# Substitutions in a minibinder against a DUF2240 family protein

The starting design was a 65-residue minibinder that rested its second and third helices against the largely helical C-terminal region of its target, a DUF2240 family protein from Euryarchaeota. All structures and binding changes described here were computed, and none was measured at the bench.

Target sequence: MSLAITIAAPFRHARKDQLKKNEIVYYLAFKQHWMNINEANILIARAGEEGLIEMDGDMIRPLFDVSTIEIPLGYKPGSAVFERSDPVDDLLSRISKHTGIALAEIVAEQNQIVMEQFRGNLRSEAAVVILARRHGVEFQDLLPALREHLLKNE

Starting binder: PTLKELKKEFRRMIKKILEKSKDSGAKAMATMFFIRNERKIKTVEDAIEKISNVNVIKKEFGLVN

A model of the two together, with the target as the first chain:
Amino acid sequence: MSLAITIAAPFRHARKDQLKKNEIVYYLAFKQHWMNINEANILIARAGEEGLIEMDGDMIRPLFDVSTIEIPLGYKPGSAVFERSDPVDDLLSRISKHTGIALAEIVAEQNQIVMEQFRGNLRSEAAVVILARRHGVEFQDLLPALREHLLKNE
Amino acid sequence: PTLKELKKEFRRMIKKILEKSKDSGAKAMATMFFIRNERKIKTVEDAIEKISNVNVIKKEFGLVN
């Protein structure tokens, strides 16, 4: 299951059986560029709901033996790990398809906009609109969903 | 400038985008940025930074003034 592979990766990389949430997010979003920060938080929440991880104080622990997970060379999580209702992912994918730029590169650009141009003051829902604008990609149909997604995560 | 004056300027800039722009993307950006940031302005430095952020939004959407 690609969700199990994806959540196992940070524990395998660190060679630890517990990590802080921030350490998992850093690995997934900033080291591997597999997803943006919001997607990493969604993936962690999904992994908890699926019984793959649990909170133990401020630490996160896998509920399965991560040492048995084989992570293929060149592995990247597919879109199925997110099971879609996320308008940020929709727009990121649209940009990737329109430009031919790899999704990981688009995600890296999104993270850079948030941190470098807005010093963390910009939500990913807003950042992806700037990306779409920069790449000449239509986004108007997703604006209501993006606003609702931003409001839900207050 | 005082914190109060800078907060007023921030709100004025957002209001101007919402009232003057015909670009639905620019309006959505202004709305989303305001919702998450207006309550977070606590110092003069916060306000200056967030005003600068609004100017970046204006530049990205080709807005004059």

On binder helix 2, Ala28, Met29, Met32 and Ile35 covered a mostly hydrophobic target surface that included Ala126, Val129, Ile130, Leu143, Leu150 and Leu151. On helix 3, Asn53, Val56 and Ile57 gathered around target Phe118, while both helices met the target loop containing Asn121. Target Arg119, Arg123, Arg133 and Arg134 also lined the site.

Each step made one substitution in the parent sequence, meaning the best design up to that point, and was judged against it.

## Step 1: Ile35Met

Ile35Met was expected to hurt binding badly and was dropped. Ile35, on helix 2, had rested against target Leu151, but with methionine the complex could not be modelled reliably. Both residues are hydrophobic, so the difference may lie in shape, with a compact, branched side chain fitting better than a long, flexible one.

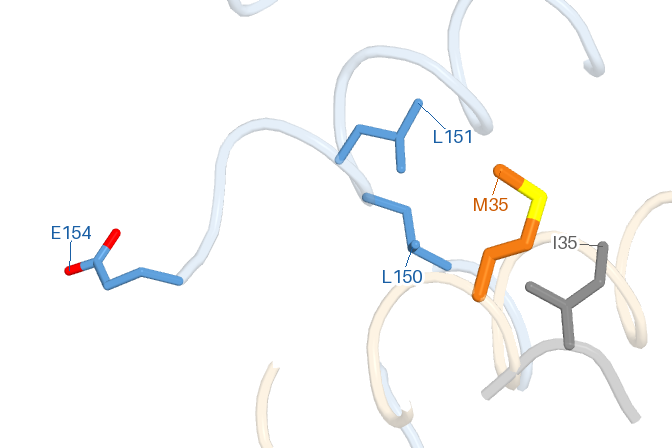
Ile35Met, with the old side chain in gray, the new one in orange, and target Leu150, Leu151 and Glu154 in blue. These views use one predicted model apiece and draw its polar contacts as dashes; some don't hold up in repeat predictions, and the text doesn't count them.

## Step 2: Glu60Ala

Glu60Ala carried a large predicted penalty. In the parent sequence, this helix 3 glutamate lay against target Ile130, formed a salt bridge with Arg134 and made a backbone hydrogen bond to Arg133. The variant had no dependable placement on the target. Alanine lacks both charge and reach, which probably removed an anchor at this end of the helix.

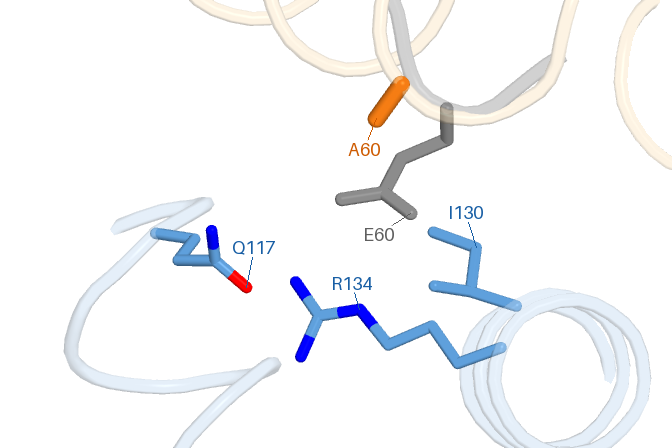
Glu60Ala, overlaid on the parent's pose, with target Gln117, Ile130 and Arg134.

## Step 3: Arg36Ser

Arg36Ser was expected to help a great deal and was carried forward. Arg36, on helix 2, had touched target Arg123, Leu150 and Glu154, bringing its positive charge close to that of Arg123. Serine only grazed Arg123, and binder Met32 gained contact with target Leu146. Relief of charge repulsion, crowding or both plausibly outweighed the lost packing.

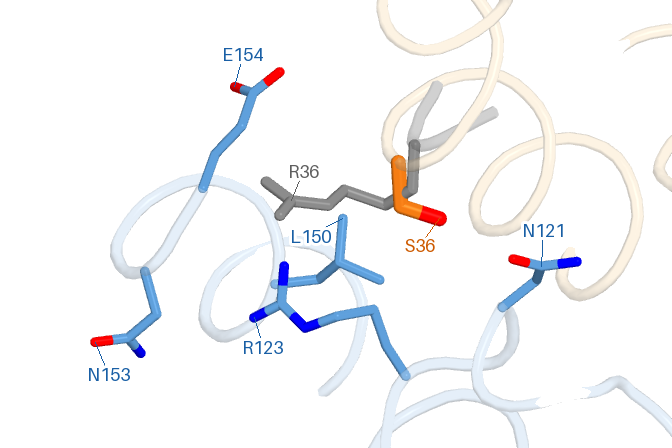
Arg36Ser among target Asn121, Arg123, Leu150 and Glu154.

## Step 4: Met32Tyr

The prediction for Met32Tyr was that it would hurt, so methionine stayed. From helix 2, Met32 reached target Glu125, Ala126, Leu146, Arg147 and Leu150. Tyrosine kept those neighbours and added both packing against target Leu143 and a hydrogen bond to its backbone. The contacts alone did not explain the decline, though a rigid ring with a polar tip may suit this pocket less well than a pliable side chain.

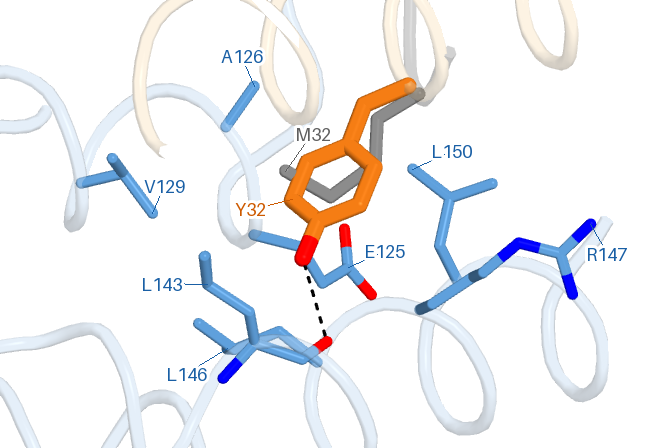
Met32Tyr with surrounding target residues, including Ala126, Leu143, Leu146 and Leu150.

## Step 5: Thr31Asp

Thr31Asp was expected to help, and it joined Arg36Ser in the parent sequence. Thr31, on helix 2, had leaned on target Arg147, and aspartate preserved that contact while adding a salt bridge. Elsewhere, binder Lys50 and Phe61 gained packing against target Asn121 and Ile130, respectively, and binder Glu60 lost its backbone hydrogen bond to target Arg133. Pairing opposite charges was probably one way to improve on threonine, although the other shifts may have contributed.

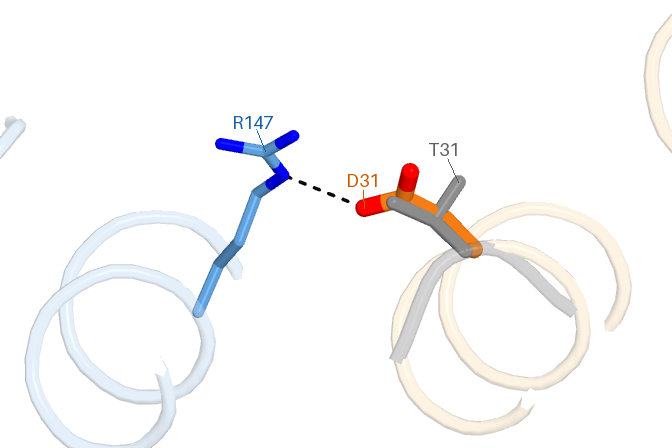
Thr31Asp beside target Arg147.

## Step 6: Met29Arg

With Met29Arg, predicted binding fell sharply. Met29 had extended from helix 2 onto target Ala126, Val129 and Ile130, and no trustworthy bound arrangement emerged for the variant. A likely reason is that this nonpolar patch offers nothing to replace the water a charged group gives up on burial.

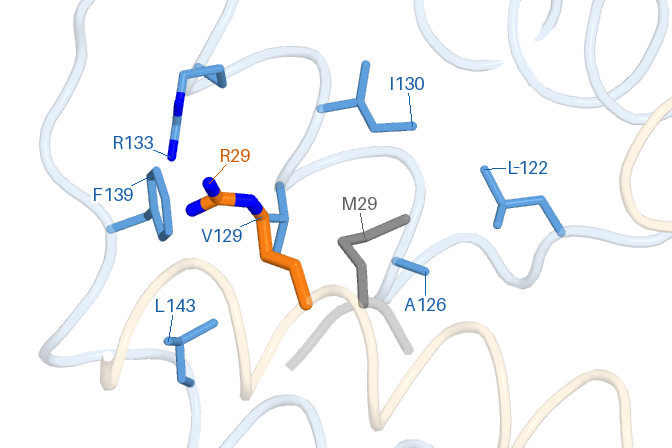
Met29Arg, placed on the parent's pose, with target residues including Ala126, Val129, Ile130 and Arg133.

## Step 7: Glu60Lys

Reversing a charge with Glu60Lys was expected to hurt severely. In this parent sequence, Glu60 hydrogen-bonded to target Gln117 as well as contacting Ile130 and pairing with Arg134. Lysine left the binder's position uncertain, and it would presumably have been repelled by that arginine. Together with the alanine result, this suggested that the carboxylate itself mattered.

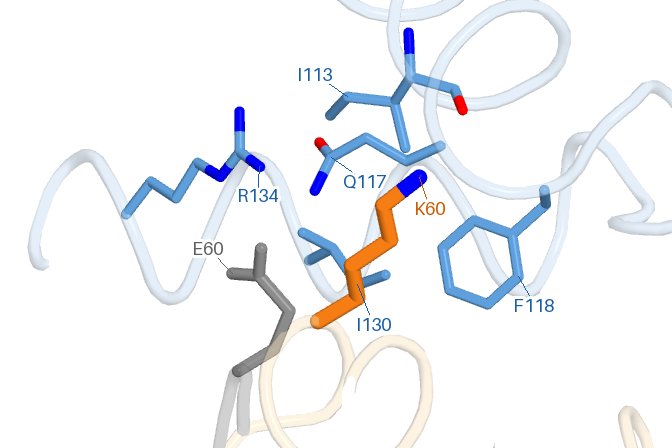
Glu60Lys, superimposed on the parent's pose, near target Gln117, Phe118, Ile130 and Arg134.

## Step 8: Glu45Ala

Glu45Ala made no appreciable difference to predicted binding and was not kept. Neither residue at this helix 3 position had a persistent contact with the target, so the interface apparently had little to gain or lose.

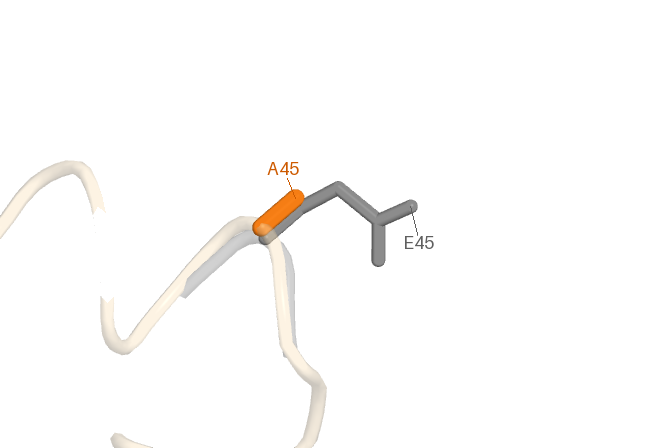
Glu45Ala, with no target residue near enough to be drawn.

## Step 9: Lys50Ala

Lys50Ala was expected to do considerable harm. The helix 3 lysine had lain against target Asn121 and hydrogen-bonded to it, whereas alanine made no lasting contact. Binder Glu49 picked up a hydrogen bond to that asparagine, but binder Phe33 and Asn53 lost their contacts with it, and Phe61 came away from target Ile130. Lysine therefore seemed to support a wider network around the target loop.

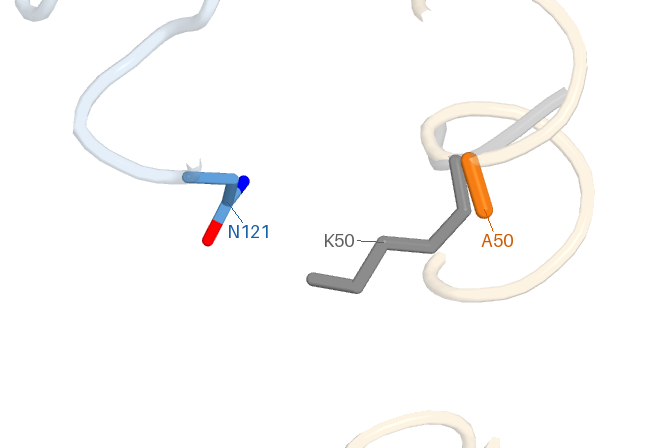
Lys50Ala next to target Asn121.

## Step 10: Ser36Gln

A large loss of binding was predicted for Ser36Gln. Serine had only brushed target Arg123 and Glu154, while glutamine pressed against Leu122 and Arg123 and hydrogen-bonded to the backbone of Asn121 and Arg123. However, binder Phe33 and Asn37 lost their contacts with target Asn121, and binder Glu49 lost its packing against target Arg119. Since both neutral glutamine and charged arginine fared far worse than serine, small size was probably what this position needed.

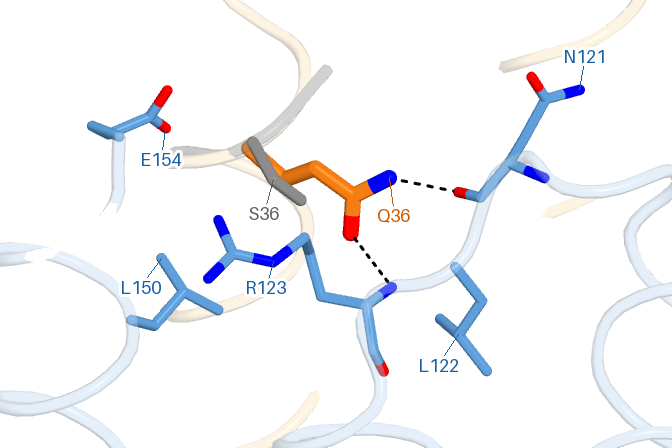
Ser36Gln with target Asn121, Leu122, Arg123, Leu150 and Glu154.

## Step 11: Asn37Leu

Asn37Leu was expected to hurt substantially. Asn37, on helix 2, had hydrogen-bonded to the backbone of target Asn121, and the leucine variant gave no convincing model of the complex. Leucine is similar in size but its side chain cannot form that bond, which pointed to the amide as the useful feature.

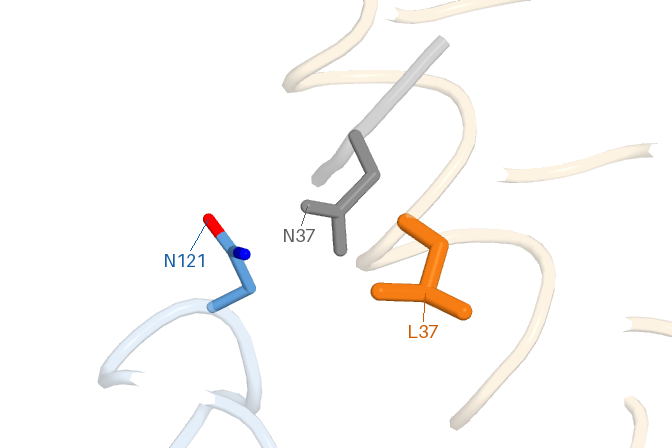
Asn37Leu alongside target Asn121.

## Step 12: Asn53Trp

Asn53Trp set predicted binding back a long way. From helix 3, asparagine had touched target Phe118 and hydrogen-bonded to Asn121, and tryptophan touched both without the bond. Binder Phe33 switched from target Asn121 to Phe118, while binder Glu49 and Phe61 lost packing against target Arg119 and Ile130, respectively. The bulky ring may have disturbed the fit well beyond its own position.

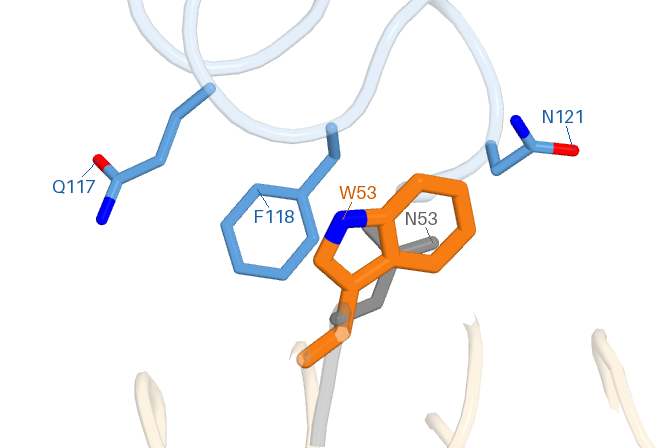
Asn53Trp near target Gln117, Phe118 and Asn121.

## Step 13: Asp23Ser

Asp23Ser was expected neither to help nor to hurt, and the parent sequence stood. Asp23, in the loop before helix 2, had formed a salt bridge with target Arg133. Serine made no stable contact, though binder Glu60 regained its backbone hydrogen bond to that arginine. Either this compensated, or the salt bridge was worth little, as is common for ion pairs exposed to water.

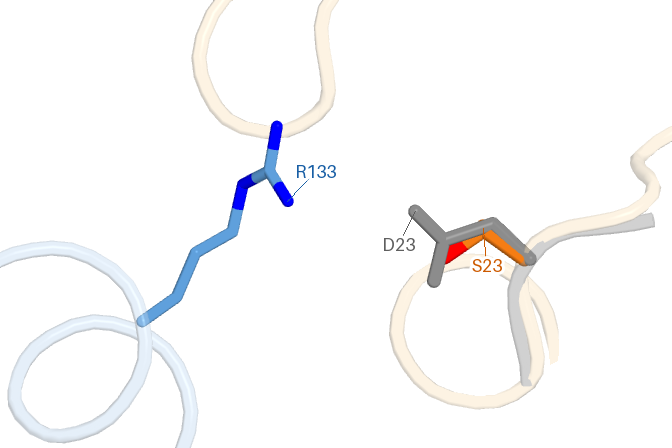
Asp23Ser beside target Arg133.

## Step 14: Met29Val

Met29Val was expected to help and became part of the parent sequence. Valine covered the same target residues as methionine: Ala126, Val129 and Ile130. Meanwhile, binder Glu49 gained a hydrogen bond to target Asn121, and binder Phe33 lost contact with target Leu122. The contacts gave no clear cause, but valine may have served this patch with less flexibility to surrender than methionine and without arginine's charge.

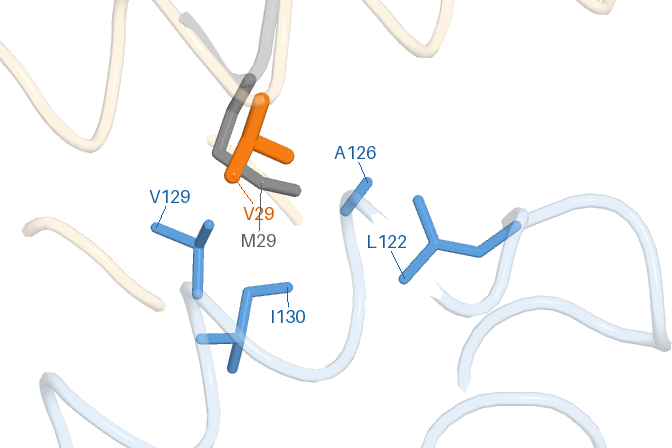
Met29Val with target Leu122, Ala126, Val129 and Ile130.

## Step 15: Phe61Ile

Phe61Ile weakened predicted binding. Phe61, late in helix 3, had spanned target Ile130 and Arg133. Isoleucine stayed against Arg133 and made a backbone hydrogen bond to it, but no longer reached Ile130, and binder Val29 lost contact with target Ala126. The smaller side chain seemed unable to cover the same surface as the ring.

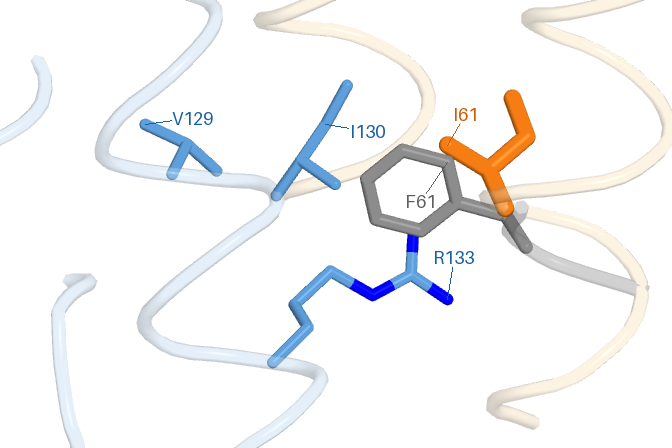
Phe61Ile near target Val129, Ile130 and Arg133.

## Step 16: Asp31Trp

The expected effect of Asp31Trp was neutral, so aspartate remained. Tryptophan exchanged the salt bridge with target Arg147 for packing against Arg147 and Leu151. Binder Ile35 lost its own contact with target Leu151, and binder Ser36 settled against target Arg123. A broad aromatic face can lie along an arginine, and here it apparently served about as well as an opposite charge.

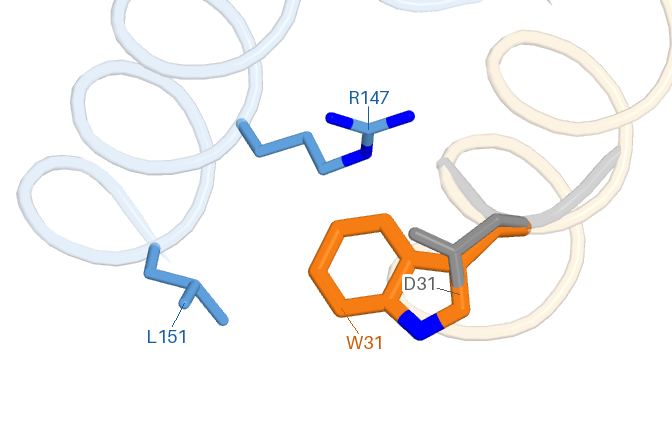
Asp31Trp with target Arg147 and Leu151.

## Step 17: Phe33His

Phe33His left predicted binding essentially unchanged and was not adopted. On helix 2, phenylalanine had rested against target Asn121, whereas histidine met Leu122. Again, binder Ser36 gained packing against target Arg123 and binder Ile35 parted from target Leu151. The position seemed to accept a smaller, more polar ring.

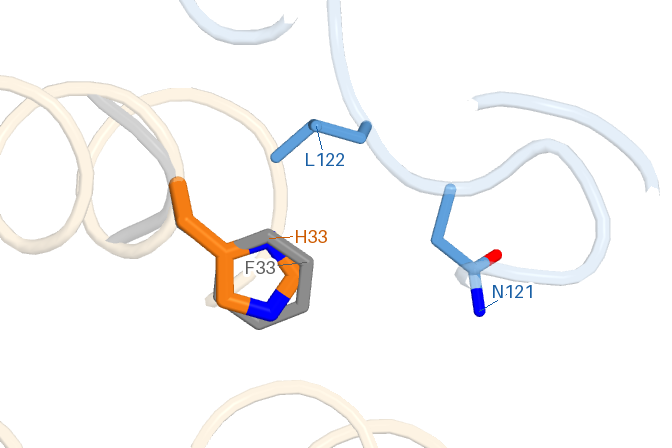
Phe33His beside target Asn121 and Leu122.

## Step 18: Phe61Leu

Phe61Leu was expected to hurt, so phenylalanine was retained. Like isoleucine, leucine contacted target Arg133 and made a backbone hydrogen bond to it but missed Ile130, and binder Val29 again lost target Ala126. The same pattern from differently branched side chains suggested that the ring's reach or flat shape mattered beyond hydrophobicity alone.

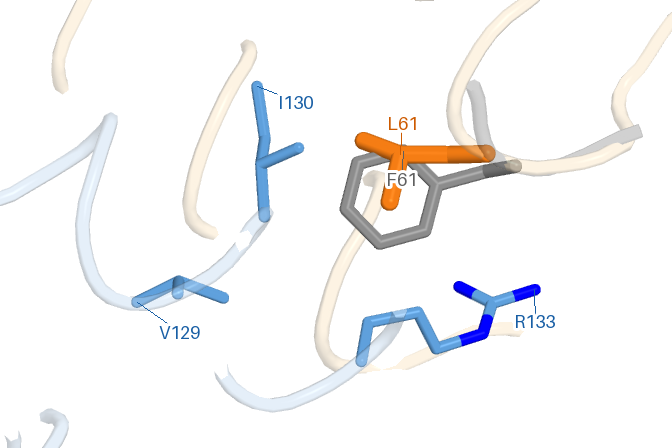
Phe61Leu with target Val129, Ile130 and Arg133.

## Step 19: Glu49Ile

No real change in binding was expected from Glu49Ile, and it was not carried forward. Isoleucine maintained this helix 3 position's packing against target Arg119 but gave up the salt bridge to it and the hydrogen bond to target Asn121. Binder Lys50 also lost its hydrogen bond to that asparagine. Nonpolar contact with the arginine's long side chain may have been enough to offset these losses.

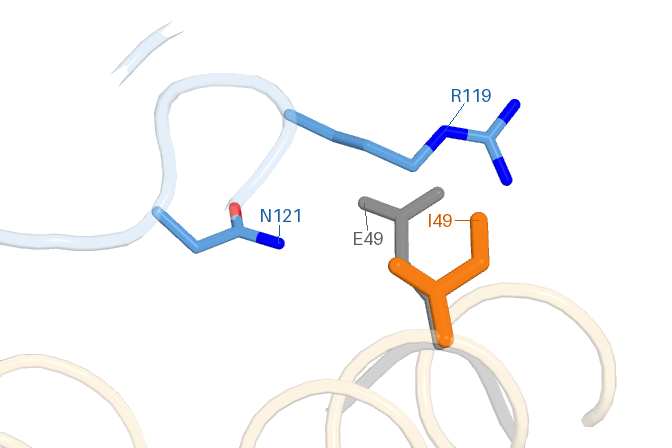
Glu49Ile near target Arg119 and Asn121.

## The resulting design

The best design overall combined Arg36Ser, Thr31Asp and Met29Val. It was predicted to bind far better than the starting design, and its interface was modelled with confidence.

Final binder: PTLKELKKEFRRMIKKILEKSKDSGAKAVADMFFISNERKIKTVEDAIEKISNVNVIKKEFGLVN

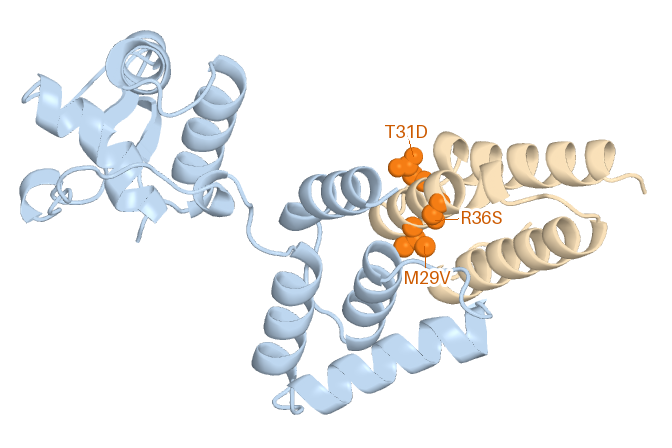
The final complex, with the target in pale blue, the binder in pale orange, and the substituted side chains Val29, Asp31 and Ser36 as orange spheres.

## What this target wants from a binder

Along binder helix 2, the predictions favored nonpolar side chains of particular shapes: valine at 29 against target Ala126, Val129 and Ile130, methionine at 32 against target Leu146 and Leu150, and isoleucine at 35 by target Leu151. They disfavored arginine at 29, tyrosine at 32 and methionine at 35.

Around target Asn121, they favored the polar side chains of binder Asn37, Lys50 and Asn53, with a small serine at 36. Long side chains at 36 fared poorly even when they added hydrogen bonds, as did leucine at 37, alanine at 50 and tryptophan at 53. Farther along helix 3, the preference was for an acidic residue at 60 facing target Arg134 and an aromatic ring at 61 across target Ile130 and Arg133.

Binder position 31, facing target Arg147, did about equally well with aspartate or tryptophan, and positions 23, 33, 45 and 49 each tolerated the one alternative tried. Overall, the predictions favored keeping charge off the hydrophobic patch, leaving the target's Asn121 loop uncrowded and preserving the binder's negative charge at 60.